User: One leucine on a target helix is touched by several binder side chains at once. What surrounds it in this response regulatory domain-containing protein from Nitrospirota?

Target: MKILVVDDNKENLKLLNIIVESGGHITILARDGEEAVETAKREIPDLILMDIRMPKMDGIEAAKILKSEQSTAKIPIIALTAYAMIEEEEKLGKEWFDGYLTKPAGVKDILEVIDEITQQKGERYDTTD

Starting minibinder: PTILERLKEMLREEYGDDPDILEAFELAVEYLKERGMDPEENALIVQAKAIELYKEMKEAEAQ

Predicted structure:
Amino acid sequence: MKILVVDDNKENLKLLNIIVESGGHITILARDGEEAVETAKREIPDLILMDIRMPKMDGIEAAKILKSEQSTAKIPIIALTAYAMIEEEEKLGKEWFDGYLTKPAGVKDILEVIDEITQQKGERYDTTD
Amino acid sequence: PTILERLKEMLREEYGDDPDILEAFELAVEYLKERGMDPEENALIVQAKAIELYKEMKEAEAQ
Repeated sequence: MKILVVDDNKENLKLLNIIVESGGHITILARDGEEAVETAKREIPDLILMDIRMPKMDGIEAAKILKSEQSTAKIPIIALTAYAMIEEEEKLGKEWFDGYLTKPAGVKDILEVIDEITQQKGERYDTTD
Repeated sequence: PTILERLKEMLREEYGDDPDILEAFELAVEYLKERGMDPEENALIVQAKAIELYKEMKEAEAQ
């Protein structure tokens, strides 16, 4: 699957890329919310894994834009959130995010949430054959 | 290669082959092992700890 990974920290982004690719996915990278929106509109990824705390355009703003536009509104968005902020981010992002990961997320946790959400999205097929 | 092997190489490239980052990486791996944590499963923690230790090494050298 094609997964857009968004994080403003270059080192985090590179490691997240490694982890997601280890699950057999193709990654696309963005370093801020504006780039994430532009890239998602261009590439139409199957899922977006996005850090909420970013300079310029944060992840909540980016998610709102993506969910408001027909071409990207159906793309699942998983929020990456700091442990200390999980309650507040759940309140703020419940309408705009399809799942959450608490940083620092484990390798298994990242791969499991991706598989869980994409299985829900990708298992919708007619089996009456 | 394992996720830890790829992380080690990524850090080496990012830090210009500074041997201190590789030492910090190995210390971070040992830090997790001493606490019963699998470094491969917790690669994001290994990365964060290695960078923290590297900064501490550089700060100590500046003093």

Advisor: That is Leu15. With target Ile18, Ile19 and Val107 it forms a hydrophobic patch, bordered by Glu11, Lys14, Glu21 and the loop from Pro104 to Gly106. The binder meets it with its first and third helices and a loop. All structures and binding outcomes here are computed, not measured. Each variant is compared with the parent sequence, the best design so far.

User: Binder Leu44 rests on target Leu15 and Ile19, while Glu52 has no steady contact. In the model, do Leu44→Met and Glu52→Arg tighten or loosen the complex?

Advisor: They tighten the modelled complex, and both enter the parent sequence. Met44 touches target Leu15, Leu16, Pro104 and Ala105. Its flexible chain may bridge helix and loop, though Arg52, without steady contact, could also contribute.

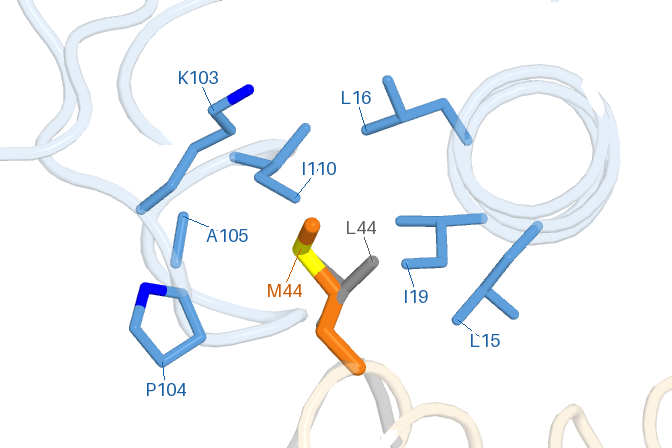
Leu44→Met near target Leu15 and Pro104, with the old side chain gray, the new orange and target residues blue. Here and below, any dashes link polar atoms that lie close in one sampled model; the text follows the consensus of the predictions, so the two can differ.

User: Binder Ile3 touches target Ile18, Ile19, Ser22 and Val107. Arg6 meets Ile18 and pairs with Glu21, and Leu7 meets Leu15. Predict the consequence of Ile3→Tyr, Arg6→Lys and Leu7→Pro.

Advisor: Probably far weaker engagement, with no reliable placement. Proline may disrupt the helix, and tyrosine may crowd the patch.

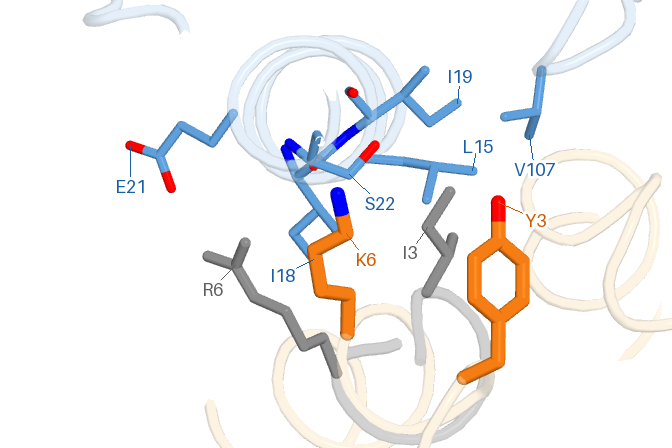
Ile3→Tyr and Arg6→Lys overlaid on the parent's pose, near target Ile18 and Glu21.

User: Is Ile3→Tyr an improvement when paired with Met44→Leu, at the residue spanning target Leu15 and Pro104?

Advisor: No, a large predicted regression, again without a dependable pose. The starting design accommodates Leu44, so suspicion falls on the bulky tyrosine.

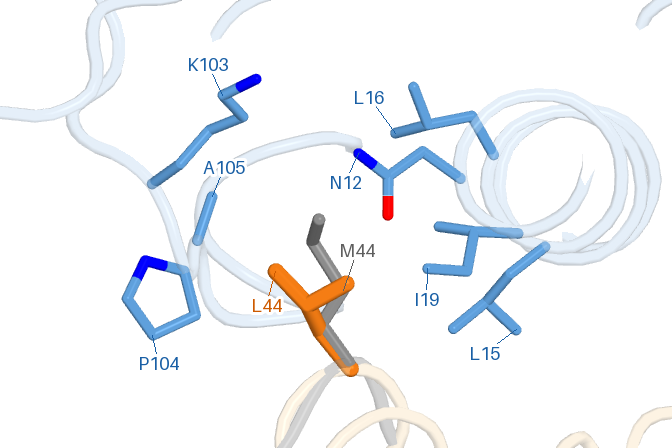
Met44→Leu overlaid on the parent's pose, near target Leu15 and Pro104.

User: Does Leu7→Val alone, against target Leu15, tighten or loosen the complex?

Advisor: It loosens it greatly in the model, leaving the binder's position uncertain. Valine is shorter and less suited to helices, so it may fail to cover Leu15.

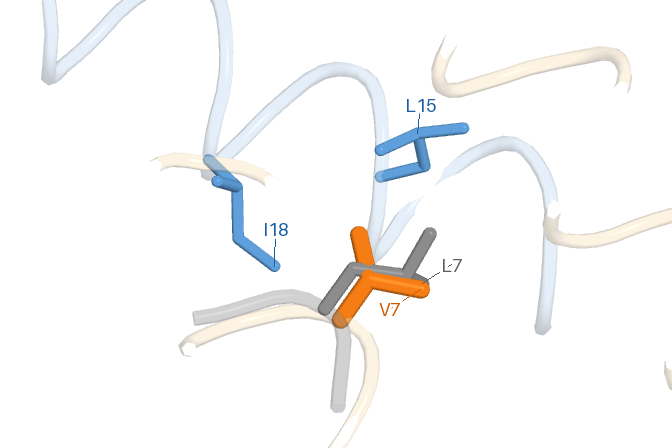
Leu7→Val near target Leu15 and Ile18.

User: Binder Arg6 pairs with target Glu21, and Ala43 touches Leu15. What follows from Arg6→Met and Ala43→Val?

Advisor: Probably weaker engagement. Met6 keeps Ile18 but loses the salt bridge, and Val43 adds Ile19. Binder Tyr15 gains a hydrogen bond to target Glu11, while Ile51 leaves it. Valine may nudge the helix aside, but neither mutation is isolated.

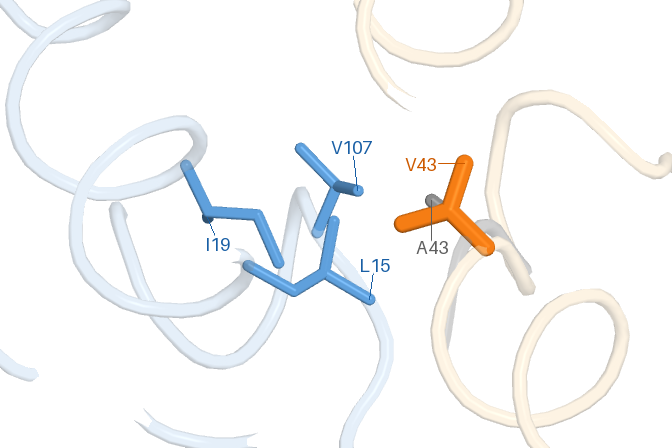
Ala43→Val near target Leu15, Ile19 and Val107.

User: Binder Glu5 and Leu53 have no steady target contact. Do Glu5→Asp and Leu53→Glu improve binding?

Advisor: No, predicted binding is about the same. Both stay off the interface, which probably explains it, although binder Tyr15 again bonds to Glu11.

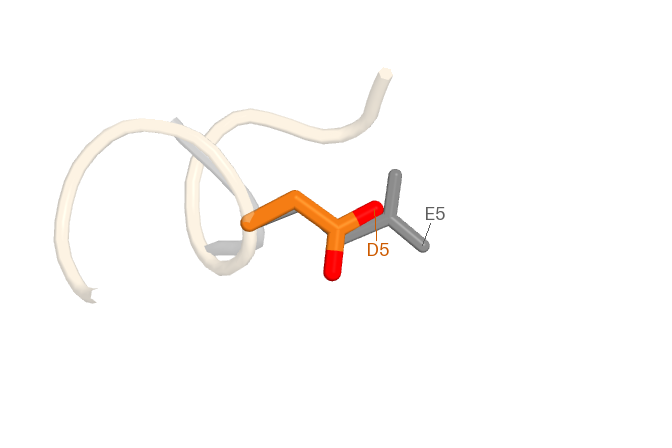
Glu5→Asp, with no target residue close enough to draw.

User: Binder Leu4 has no steady contact. Gln47 touches target Glu11 and Leu15 and hydrogen-bonds to Glu11's backbone. How do Leu4→Ala and Gln47→Asn affect the complex?

Advisor: The modelled complex loosens greatly. Asn47 keeps only Leu15, Ile3 loses Ile19 and Ala43 loses Leu15, though the Tyr15 bond appears. Leu4 may support the binder's own fold, but the two effects cannot be separated.

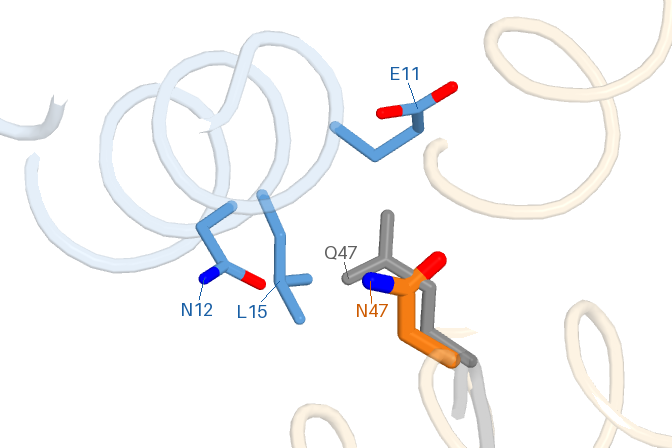
Gln47→Asn near target Glu11, Asn12 and Leu15.

User: Predict the consequence of Ile3→Val, at the binder residue touching target Ile18, Ile19, Ser22 and Val107.

Advisor: Probably no change in engagement. Val3 loses Ser22 but keeps its hydrophobic partners, which seem to matter more. The Tyr15 bond appears here too.

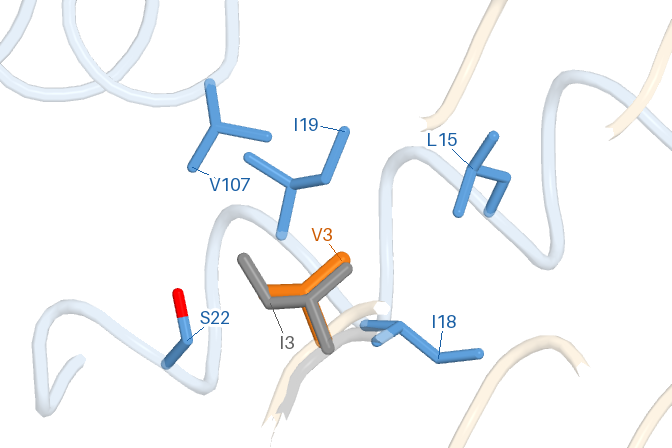
Ile3→Val near target Ile18, Ile19, Ser22 and Val107.

User: Binder Glu41 lies along target Gly106 to Lys108, hydrogen-bonding to the backbone of Val107 and Lys108. Does Glu41→Asp improve binding, together with Ile3→Met in the patch and Arg6→Tyr by Glu21?

Advisor: No, the prediction is far worse, with no trustworthy arrangement. Aspartate may fall short of that backbone, but either other mutation could be responsible.

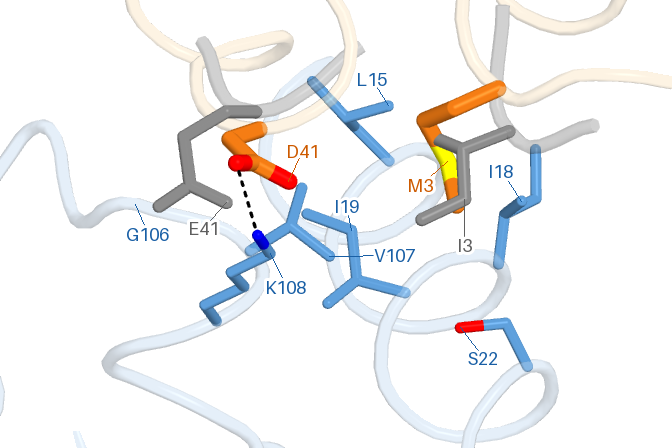
Ile3→Met and Glu41→Asp near target Ile19, Val107 and Lys108.

User: Binder Glu41 also sits near the like charge of target Asp109. Does Glu41→Arg tighten or loosen the complex?

Advisor: The modelled complex loosens sharply and has no dependable pose. Glutamate probably accepts hydrogen bonds from backbone amides at the start of a target helix, which arginine's side chain cannot do.

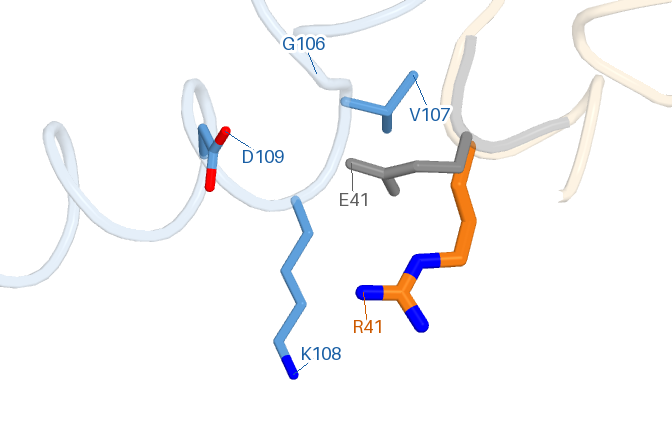
Glu41→Arg near target Val107, Lys108 and Asp109.

User: Binder Arg6 meets target Ile18 and Glu21, and Tyr15 only grazes Glu11 in the parent sequence. What do you expect from Arg6→Gln and Tyr15→His?

Advisor: Probably unchanged engagement. Gln6 keeps Ile18, and His15 still brushes Glu11. The lost salt bridge therefore looks dispensable.

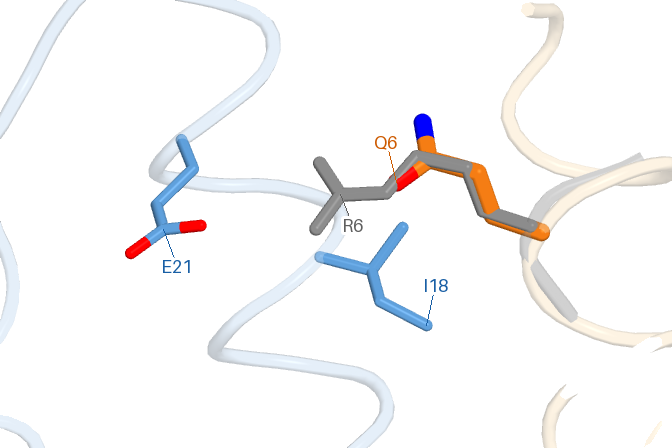
Arg6→Gln near target Ile18 and Glu21.

User: Binder Ile51 rests against target Glu11. Is Ile51→Asn an improvement, with Arg6→Val beside Ile18 and Glu21?

Advisor: No, a large predicted regression. Val6 keeps only Ile18, and Asn51 has no steady contact. Leu7 also loses Leu15, and Gln47 stops packing against Glu11. Both new residues suit helices poorly, which may unsettle the binding face.

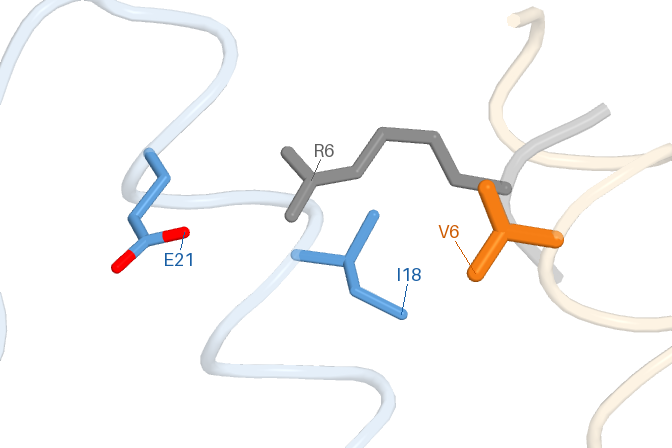
Arg6→Val near target Ile18 and Glu21.

User: Binder Glu40 skims target Val107, and Gln47 bonds to Glu11's backbone. Do Glu40→Asp and Gln47→Asn tighten or loosen the complex?

Advisor: They loosen it in the model. Asp40 still skims Val107, Asn47 keeps only Leu15, and the Tyr15 bond appears. Leu7 and Ala43 both lose Leu15, so poorer coverage of that leucine may be the cause.

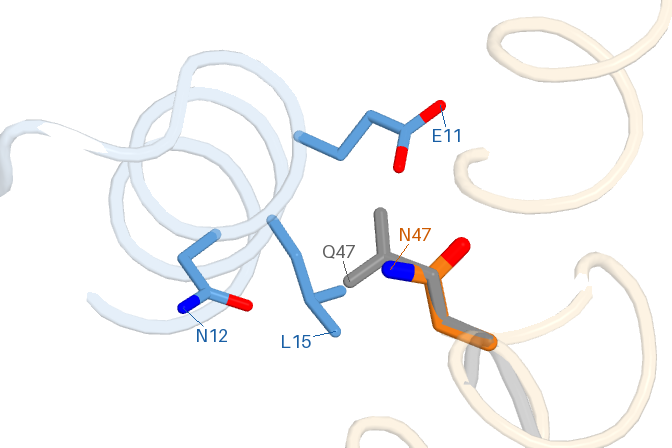
Gln47→Asn near target Glu11 and Leu15.

User: Binder Met10 lies against target Lys14 and Ile18. Predict the consequence of Met10→Phe.

Advisor: Probably stronger engagement, and Phe10 joins the parent sequence. The ring touches Glu11 and Lys14, plausibly covering the nonpolar stems of those charged side chains. Binder Glu14 now meets target Lys10 and Tyr15 bonds to Glu11, although Arg6 nears the like charge of Lys14.

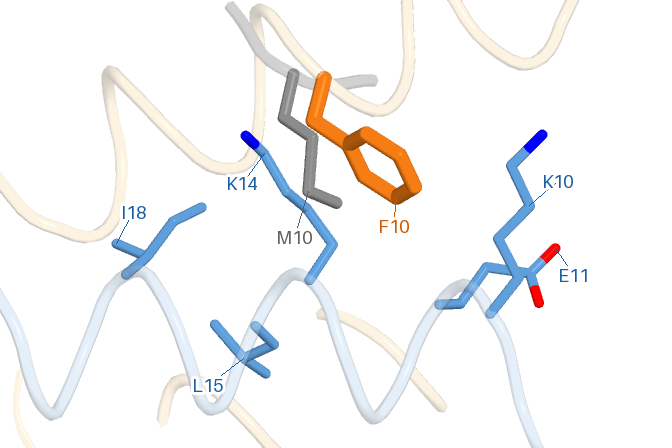
Met10→Phe near target Lys10, Glu11 and Lys14.

User: Binder Ile21 and Leu53 lack steady contacts, and Gln47 meets target Glu11 and Leu15. Do Ile21→Met, Gln47→Asn and Leu53→Val improve binding?

Advisor: Yes, a predicted improvement, and all three are carried forward. Asn47 touches only Leu15, and the others stay off the interface, so the contacts do not explain the gain. Asn47 also appears in two poorer variants, suggesting that its surroundings matter.

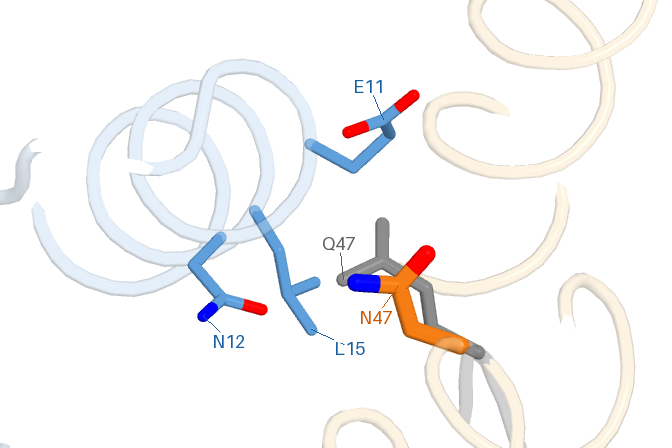
Gln47→Asn beside target Glu11, Asn12 and Leu15.

User: Binder Arg6 meets target Ile18 and Glu21, Asn47 meets Leu15, and Ile51 meets Glu11. What do Arg6→Ile, Asn47→Gly and Ile51→Tyr do to the complex?

Advisor: They loosen it greatly in the model, and no convincing pose emerges. Glycine may destabilize the helix and uncover Leu15, but the blame could be shared.

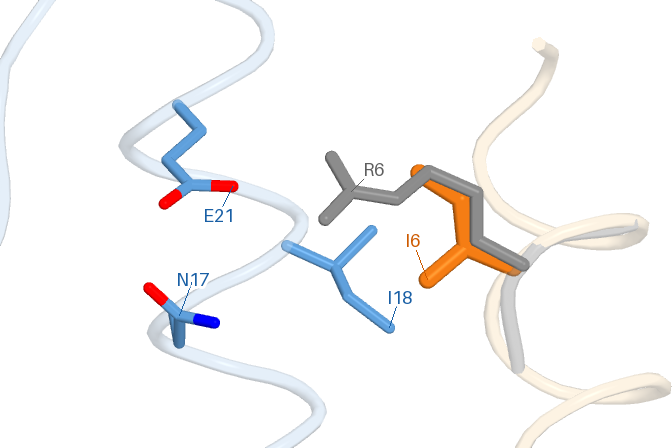
Arg6→Ile overlaid on the parent's pose, near target Asn17, Ile18 and Glu21.

User: Binder Tyr15 now hydrogen-bonds to target Glu11. What follows from Tyr15→Leu?

Advisor: Probably far weaker engagement. Leu15 of the binder has no steady contact and cannot supply that bond. Since histidine is tolerated in an earlier parent sequence, a polar ring may be what suits this spot.

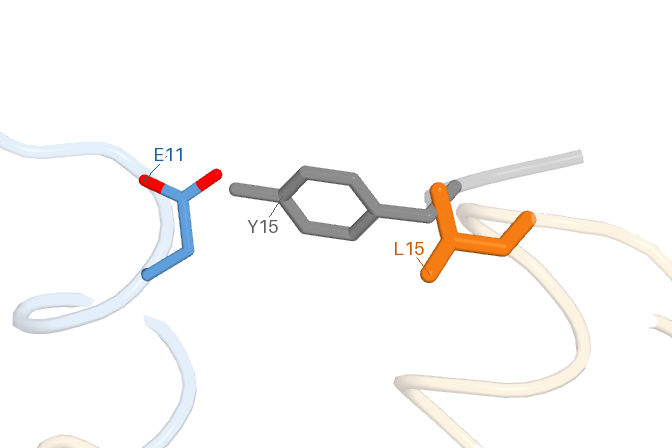
Tyr15→Leu near target Glu11.

User: Binder Glu61 has no steady contact. Is Glu61→Ala an improvement?

Advisor: No, predicted binding is neither better nor worse, presumably because alanine also stays clear of the target.

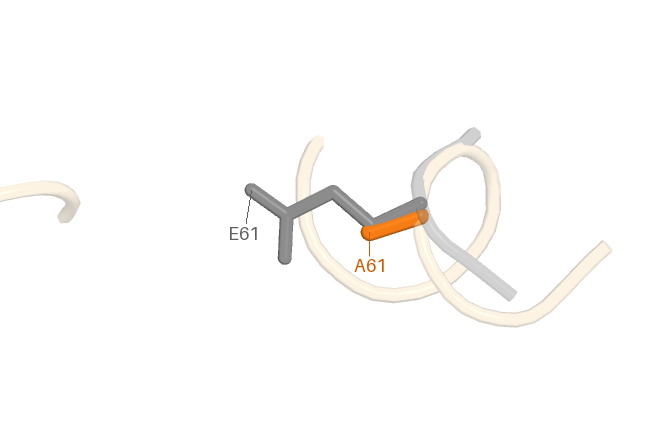
Glu61→Ala, with no target residue near enough to show.

User: Which design comes out best?

Advisor: The one carrying Met10→Phe, Ile21→Met, Leu44→Met, Gln47→Asn, Glu52→Arg and Leu53→Val. It has a confidently modelled interface and is predicted to bind far better than the start.

Final minibinder: PTILERLKEFLREEYGDDPDMLEAFELAVEYLKERGMDPEENAMIVNAKAIRVYKEMKEAEAQ

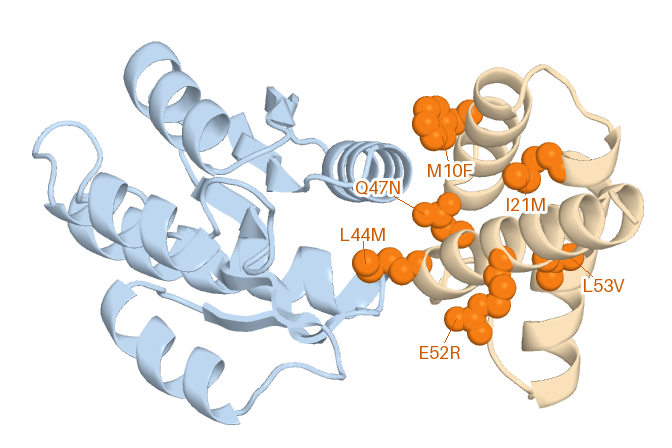
The final complex, with the target pale blue, the binder pale orange and side chains that differ from the start as orange spheres.

User: What does this target want from a binder?

Advisor: The predictions favor covering target Leu15 with binder Leu7, Ala43, Met44 and Asn47, with Met44 also reaching the Pro104 loop. Position 3 suits isoleucine or valine against Ile18, Ile19 and Val107, and Glu41 supplies an acceptor for the backbone of Val107 and Lys108. Around target Glu11 and Lys14, they favor Phe10, a hydrogen-bonding Tyr15 and probably Ile51. Position 6 can apparently do without its salt bridge.

They disfavor valine at 7, arginine at 41 and leucine at 15. On evidence from combined mutations only, they also argue against tyrosine at 3 and proline or glycine in the contacting helices.